The target is an ABM domain-containing protein from Actinomycetes, and the sequence used here may be just one domain of it.

Target sequence: MPVMEVTRLRVASDKAAALGEARPAMLAAFSERPGFVRADLVRLSENEWLDLIVWESSADFAESRRRGADSPAVATFFAAIDAVIAGEEGQLWEA

The binder is a nanobody, starting from this sequence: DVQLQASGGGSVQAGGSLRLSCVASQNILTLFGMGWYRQVPGSQRERVALIISKYAFYAGSVEGRFTISRDNAKNSIYLQMNNLKPEDSAVYYCRANDFRIYWGQGTQVTVSS

Structure prediction before any mutation:
């Protein structure tokens, strides 16, 4: 069952450019992780962002969390984030 | 569902060129990303090239020789393969990502020395 990783992030306004610049390479790295489907980065306010990532399964999401910042591309993206405010997992609902 | 049709494979001598095409059944602007993978018998599929938004990414073994491109009007992506090597011989697959992963049927590329 596909799941969505929903992560709320605090990112200082002066790191927003660095976050955005690191995103494409981070996506390329994530695309090689088992079960990665897509990711959408949303800016809610000057300092608050959402990262919405679809995985083919909860197990794939768990494996991704275990890997963490396992490459320079992912590490650079994470370095721009000041804090993870909240993280949730939800199932994609089908009507 | 997104249907993908890959074509353009064939036989070529080392140093030669081929261009692969992949046509999608829907507007490719609505997809998260598209790319090319290849597989040699007995191995897992490996990513060759990926396009997300305006950005292209390549496997190190093909960088500088292969170019992925997109034609939105034709709902197609292409892989221009130059300076081909015998190691590039494989079945090439087109892939698209949205809220699911979609695969095209493979097209054989054979590079002889």
């Amino acid at each position: 069952m596909p799941v969505m990783e929903v992560t709320r992030l605090r990112v200082a306004s002066d790191k927003a450019a660095a976050l955005g610049e690191a995103r494409p390479a981070m996506l390329a790295a994530f695309s090689e992780r088992p079960g990665f489907v897509r990711a959408d980065l949303v800016r809610l306010s000057e300092n608050e962002w959402l990262d919405l990532i679809v995985w083919e399964s909860s197990a794939d999401f768990a494996e991704s969390r275990r890997r963490g910042a396992d490459s320079p591309a992912v590490a650079t993206f994470f370095a721009a984030i000041d804090a993870v405010i909240a993280g949730e997992e939800g199932q994609l609902w089908e009507a | 569902d997104v249907q993908l049709q890959a074509s353009g494979g064939g036989s070529v001598q080392a140093g030669g060129s081929l261009r692969l095409s992949c046509v999608a059944s829907q507007n490719i602007l609505t997809l998260f990303g598209m790319g090319w993978y290849r597989q040699v018998p007995g191995s897992q599929r490996e990513r060759v090239a990926l396009i997300i938004s305006k950005y292209a990414f390549y496997a190190g073994s093909v960088e500088g020789r292969f170019t992925i491109s997109r034609d939105n009007a034709k709902n197609s992506i292409y892989l221009q393969m130059n300076n081909l090597k015998p190691e590039d011989s494989a079945v090439y697959y087109c892939r698209a990502n949205d809220f699911r992963i979609y695969w095209g049927q493979g097209t054989q590329v054979t590079v002889s020395s």

The site spans helical target residues P24, A25, L27, A28, S31 and E32, strand residues V37, R38 and A39, and loop residues F36, E56 and E94. Numbering is sequential along each chain and follows no antibody scheme. All structures and the effects of all replacements are inferred from computer predictions, with nothing measured. Each candidate is built on and compared with the parent sequence, meaning the best design so far.

Problem: In the binder's CDR2, I52 rests on target L27 and F57 covers target P24, A25 and A28, while R95 in CDR3 grazes target F36. What do I52V, F57Q and R95Y do?

Solution: Predicted binding is greatly reduced, with no reliable pose, and the parent stays. A shorter side chain and a polar amide may cover the nonpolar helix face poorly.

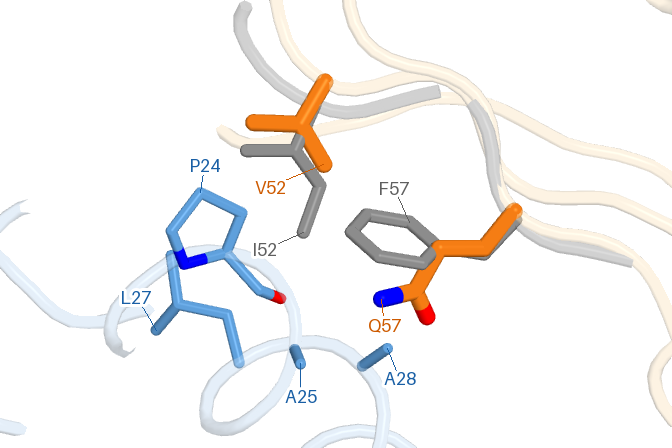
F57Q and I52V overlaid on the parent's pose near target P24, A25, L27 and A28, with old side chains gray, new ones orange and target residues blue. Here and below, any dashes link polar atoms that lie close in one sampled model; only those that persist from model to model count as bonds in the text.

Problem: In CDR3, binder D98 and R100 form salt bridges with target R38 and E94, respectively, and F99 lies against target R38 and V54. How do D98L, F99I and R100W fare?

Solution: They are predicted to be strongly deleterious and are dropped. No convincing complex forms, perhaps because both charge pairs vanish at once.

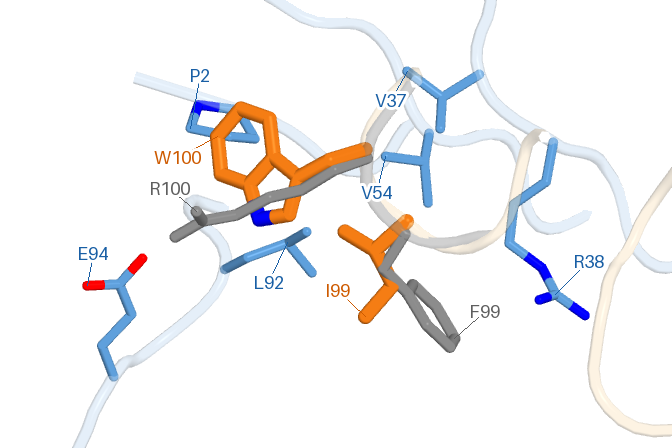
F99I and R100W overlaid on the parent's pose near target R38, V54 and E94.

Problem: Binder Y55 in CDR2 touches target P24, N97 in CDR3 hydrogen-bonds to the backbone of target V37, and F99 contacts target R38 and V54. What follows from Y55R, N97S and F99Q?

Solution: Predicted affinity is much lower, the placement is uncertain, and the parent is kept. Serine may be too short to reach the strand, though two aromatic rings are also lost.

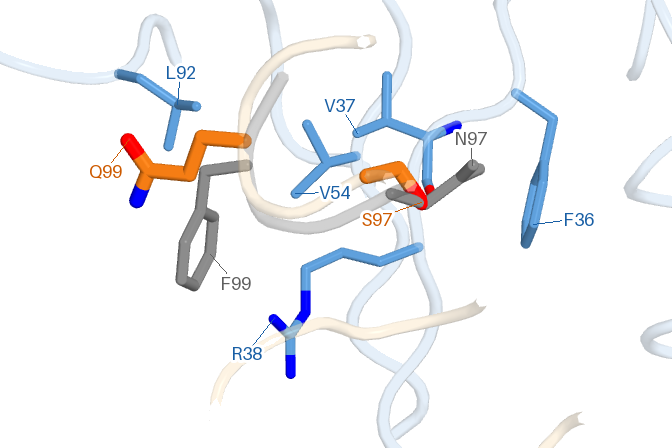
F99Q and N97S overlaid on the parent's pose near target V37, R38 and V54.

Problem: Binder F57 covers the target helix, while D98 and F99 both engage target R38. What is the effect of F57S, D98L and F99M?

Solution: This candidate is computed to be highly unfavorable and is discarded. Its pose is unresolved, plausibly because contacts on both helix and strand are weakened.

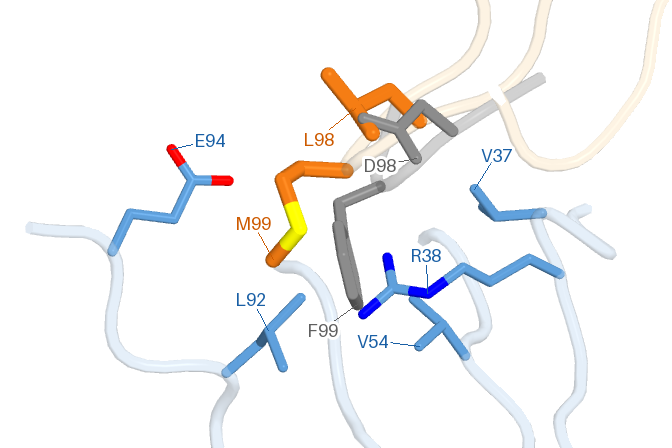
F99M and D98L near target V37, R38 and V54.

Problem: Binder L50 in CDR2 brushes target A28 and S31, and R100 pairs with target E94. What happens with L50S and R100F?

Solution: Predicted binding is sharply reduced, with no trustworthy pose, so neither is kept. Phenylalanine cannot pair with glutamate, and serine may remove nonpolar support beneath CDR2.

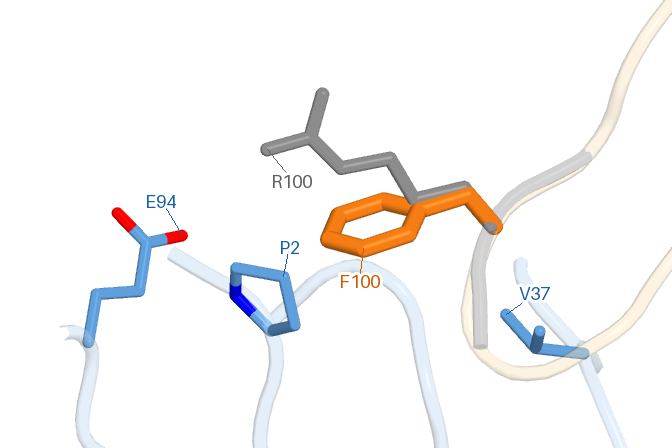
R100F overlaid on the parent's pose near target P2, V37 and E94.

Problem: Binder T30 and L31 in CDR1 make no lasting target contact, and D98 forms a salt bridge with target R38. What do T30S, L31F and D98Y bring?

Solution: Predicted binding is improved, and this candidate becomes the parent sequence. Binder Y98 makes a backbone hydrogen bond with target R38, S30 grazes that arginine, and F31 still has no steady contact. Binder L50 settles onto target A28, while F99 loses its packing and R100 its salt bridge. A shift in how the loops sit may outweigh the lost charge pairs, but no single replacement can be credited.

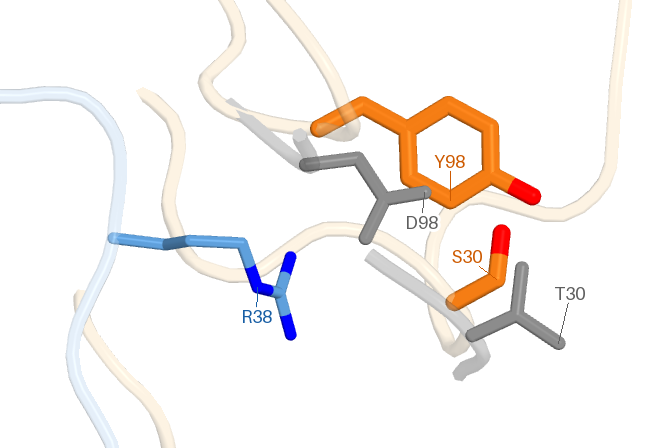
D98Y and T30S beside target R38.

Problem: Binder Y55 touches target P24, and F57 spans target P24, A25 and A28. How does the design respond to Y55I and F57Y?

Solution: Predicted affinity is lower, and the parent stands. Binder I55 still touches P24. Y57 hydrogen-bonds to the P24 backbone and keeps A28, but no longer packs against P24 or A25. Although CDR3 gains contacts with target V37 and R38, nonpolar coverage of the helix may be worth more.

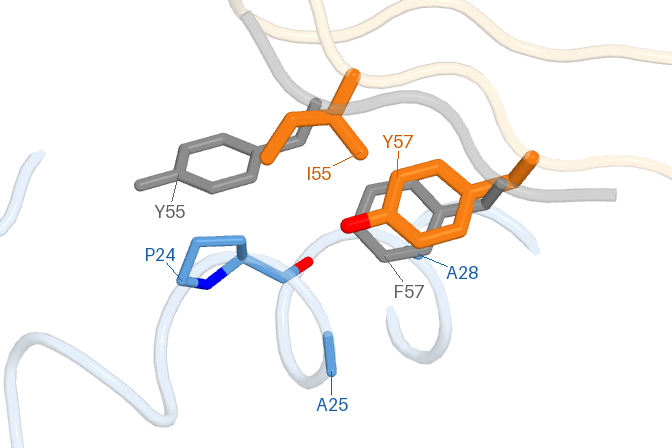
F57Y and Y55I against target P24, A25 and A28.

Problem: Binder F57 lies on the target helix, and Y98 has a backbone hydrogen bond with target R38. What comes of F57L and Y98N?

Solution: The pair is predicted to be severely deleterious and is set aside. No dependable pose emerges, possibly because neither smaller side chain replaces the broad surface of a ring.

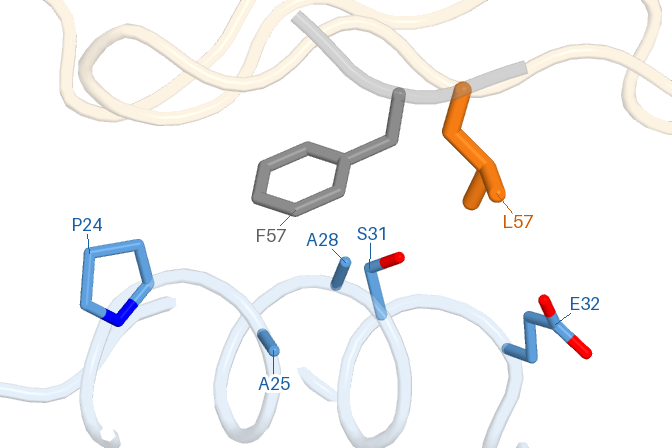
F57L near target P24, A25 and A28.

Problem: Binder F32 in CDR1 nestles among target L27, F36, R38 and A39, and Y55 meets target P24. What do F32Y and Y55R change?

Solution: Predicted binding is reduced, so the parent remains. Binder Y32 adds a hydrogen bond to the A39 backbone but loses L27. R55 keeps P24, which binder S53 now touches too. The hydroxyl may draw the ring away from a useful hydrophobic contact, though Y55R could share the cost.

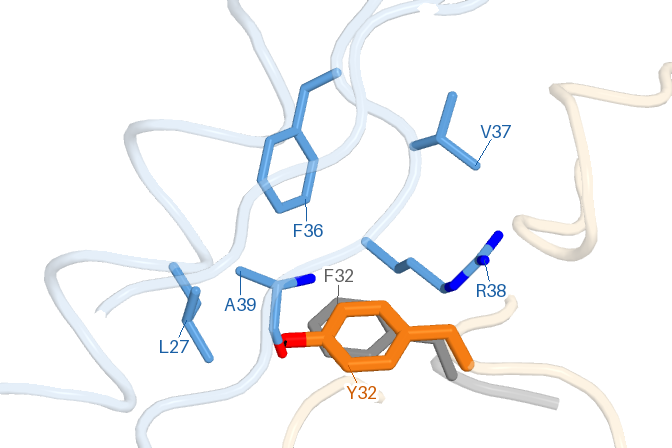
F32Y among target L27, F36, R38 and A39.

Problem: Binder F32 contacts target L27, F36, R38 and A39, while its neighbor G33 has no steady contact. What is the result of F32M and G33A?

Solution: Predicted affinity is higher, and both replacements enter the parent sequence. Binder M32 keeps L27, F36 and R38 but gives up A39, and A33 makes no lasting contact. Binder I52 gains target A28, F99 regains R38, and R100 again pairs with E94. Flexible methionine may let the surfaces seat better, or alanine may steady the loop.

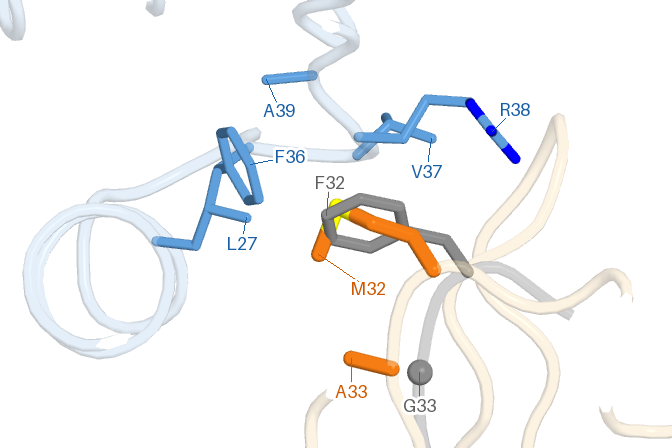
F32M and G33A near target L27, F36, R38 and A39.

Problem: Binder S30 grazes target R38, while Y55 and F57 rest on the target helix. How do S30R, Y55P and F57L perform?

Solution: They are computed to be very unfavorable, leaving no credible pose, and are rejected. Proline may distort CDR2 as it loses two rings, and the new arginine could repel target R38.

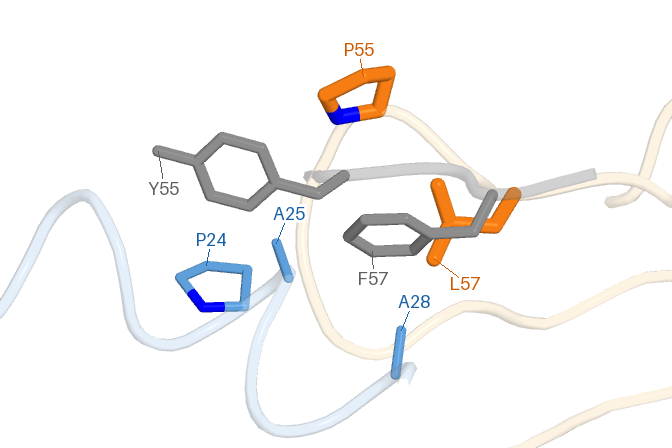
F57L and Y55P near target P24, A25 and A28.

Problem: Binder F57 covers target P24, A25 and A28, and F99 leans on target R38. What do F57I and F99H do?

Solution: Predicted binding is greatly reduced, and the parent is retained. Binder I57 holds only A28, while H99 just brushes target V37 and R38. The hydrogen bond from binder framework residue R47 to target S31 disappears, as does the R100 salt bridge. Isoleucine seems unable to span the helix patch.

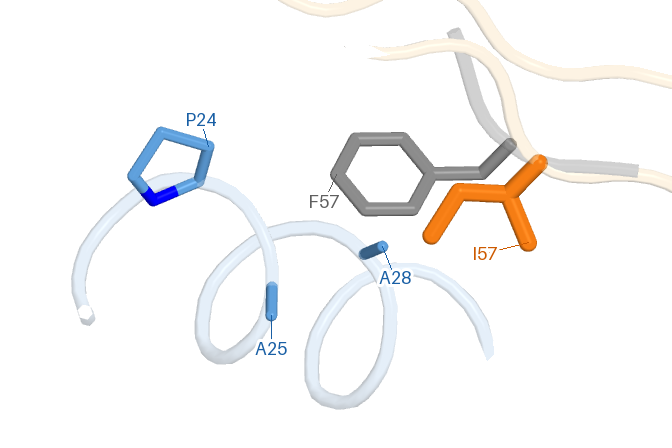
F57I against target P24, A25 and A28.

Problem: Binder S30 lightly touches target R38, Y55 contacts target P24, and F99 lies against R38. What follows from S30A, Y55K and F99H?

Solution: Predicted binding is essentially unchanged, so the parent stays. Binder K55 keeps P24 and adds a salt bridge with target E21, while A30 and H99 make only glancing contacts. The Y98 hydrogen bond and R100 salt bridge are lost. Tolerance of F99H here points to F57I as the previous candidate's main liability, although the new salt bridge may mask a cost.

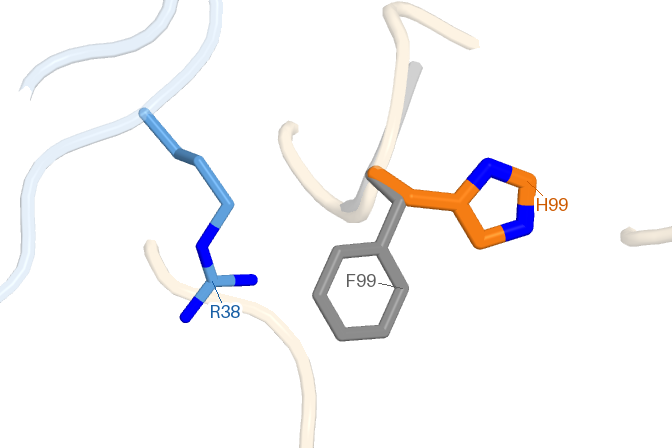
F99H beside target R38.

Problem: Binder S30 skims target R38, M32 contacts target L27, F36 and R38, and N97 bonds to the target V37 backbone. How do S30L, M32I and N97L fare?

Solution: Predicted affinity is far lower, without a settled pose, and none is adopted. Leucine's side chain cannot make asparagine's hydrogen bond, and branched isoleucine may fit less well than methionine.

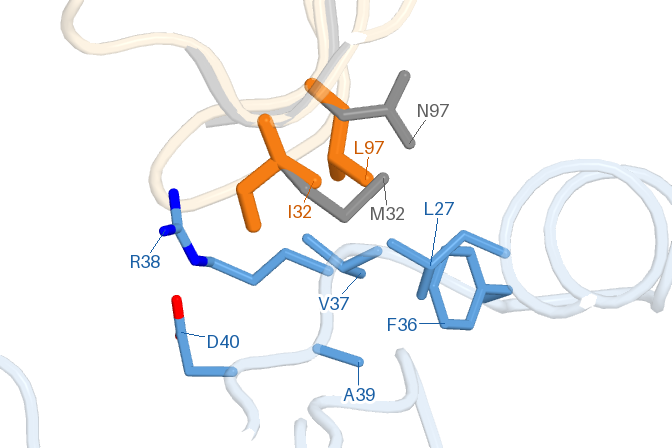
M32I and N97L overlaid on the parent's pose near target L27, F36, V37 and R38.

Problem: Binder R95 lightly contacts target S31 and F36, and N97 hydrogen-bonds to the target V37 backbone. What happens with R95Y and N97M?

Solution: The combination is predicted to be strongly deleterious and is dropped. The model cannot place it reliably, as with the other candidates that change N97. This suggests the amide matters, although R95Y has also appeared only in a poorly scoring candidate.

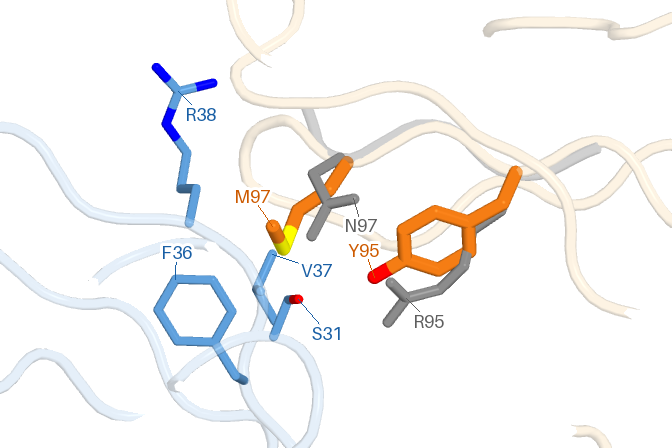
N97M and R95Y overlaid on the parent's pose near target S31, F36 and V37.

Problem: Binder Y55 and F57 cover the target helix around P24, and Y98 makes a backbone hydrogen bond with target R38. What is the effect of Y55A, F57V and Y98R?

Solution: Predicted binding is much reduced, and the parent stands. Binder A55 loses steady contact and V57 only grazes target A28, though R98 keeps the backbone bond. Binder M32 loses target F36 and L50 loses A28. Added CDR3 packing on target V37 and E56 apparently cannot offset the uncovered helix.

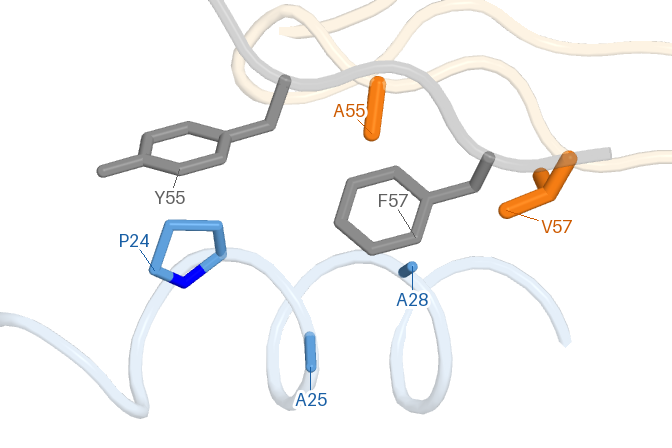
F57V and Y55A near target P24, A25 and A28.

Problem: Binder Y55 touches target P24, F99 rests on target R38, and R100 pairs with target E94. What do Y55F, F99L and R100Q bring?

Solution: They are computed to be highly unfavorable, give no firm pose, and are discarded. Losing the arginine may contribute, but other candidates tolerate losing its salt bridge, so that contact alone does not explain the result.

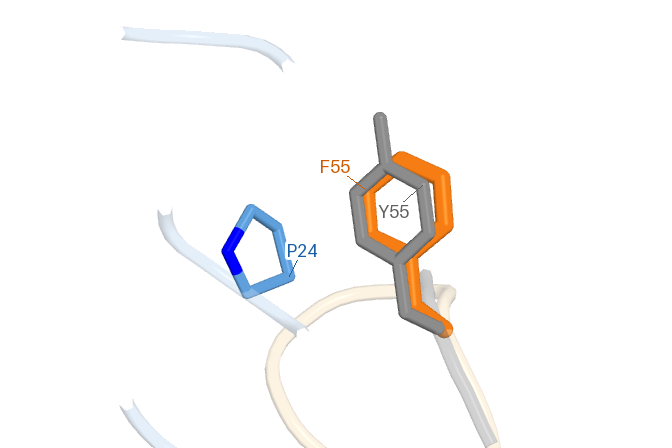
Y55F overlaid on the parent's pose beside target P24.

Problem: In CDR3, binder F99 lies against target R38 and I101 against target V37. What comes of F99Y and I101L?

Solution: The pair is predicted to be roughly neutral and is not carried forward. Both new side chains keep those contacts, probably because their size and character are similar, though the Y98 backbone hydrogen bond is lost.

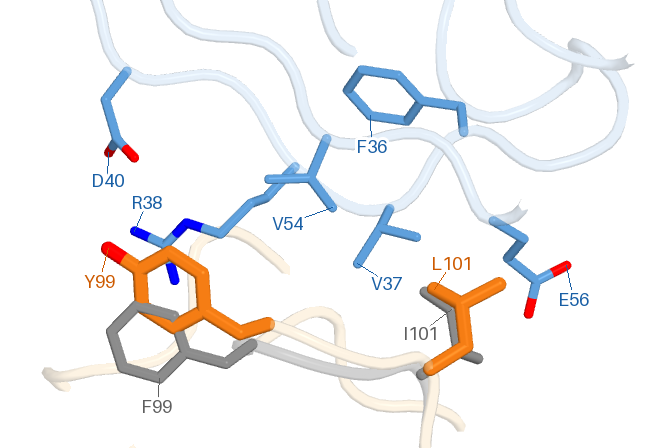
F99Y and I101L near target V37 and R38.

The best design overall carries T30S, L31F, F32M, G33A and D98Y. Its predicted binding is greatly improved over the start, and its interface is modelled with confidence.

Final sequence: DVQLQASGGGSVQAGGSLRLSCVASQNILSFMAMGWYRQVPGSQRERVALIISKYAFYAGSVEGRFTISRDNAKNSIYLQMNNLKPEDSAVYYCRANYFRIYWGQGTQVTVSS

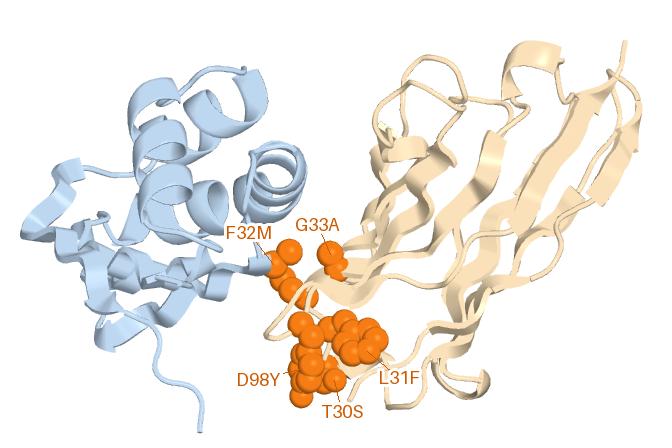
The whole final complex, with the target pale blue, the binder pale orange and side chains that differ from the start as orange spheres.

The predictions favor broad nonpolar coverage of the target helix. Binder F57 spans target P24, A25 and A28, supported by L50 and I52, and every candidate that replaces it has lower predicted affinity, though always alongside other changes. Binder position 55 can hold target P24 with tyrosine or lysine. At binder position 32, methionine accompanied by A33 suits target L27, F36 and R38. Binder R47, never varied, hydrogen-bonds to target A28 and S31 and pairs with target E32.

Along the target strand, the predictions favor binder N97 for the V37 backbone, tyrosine at 98 and an aromatic ring at 99 beside R38, and isoleucine or leucine at 101 against V37. They also favor keeping binder R100, even though its salt bridge with target E94 comes and goes. They argue against small or aliphatic replacements for F57, against removing the N97 amide, and against trading hydrophobic contact on the helix for an extra hydrogen bond.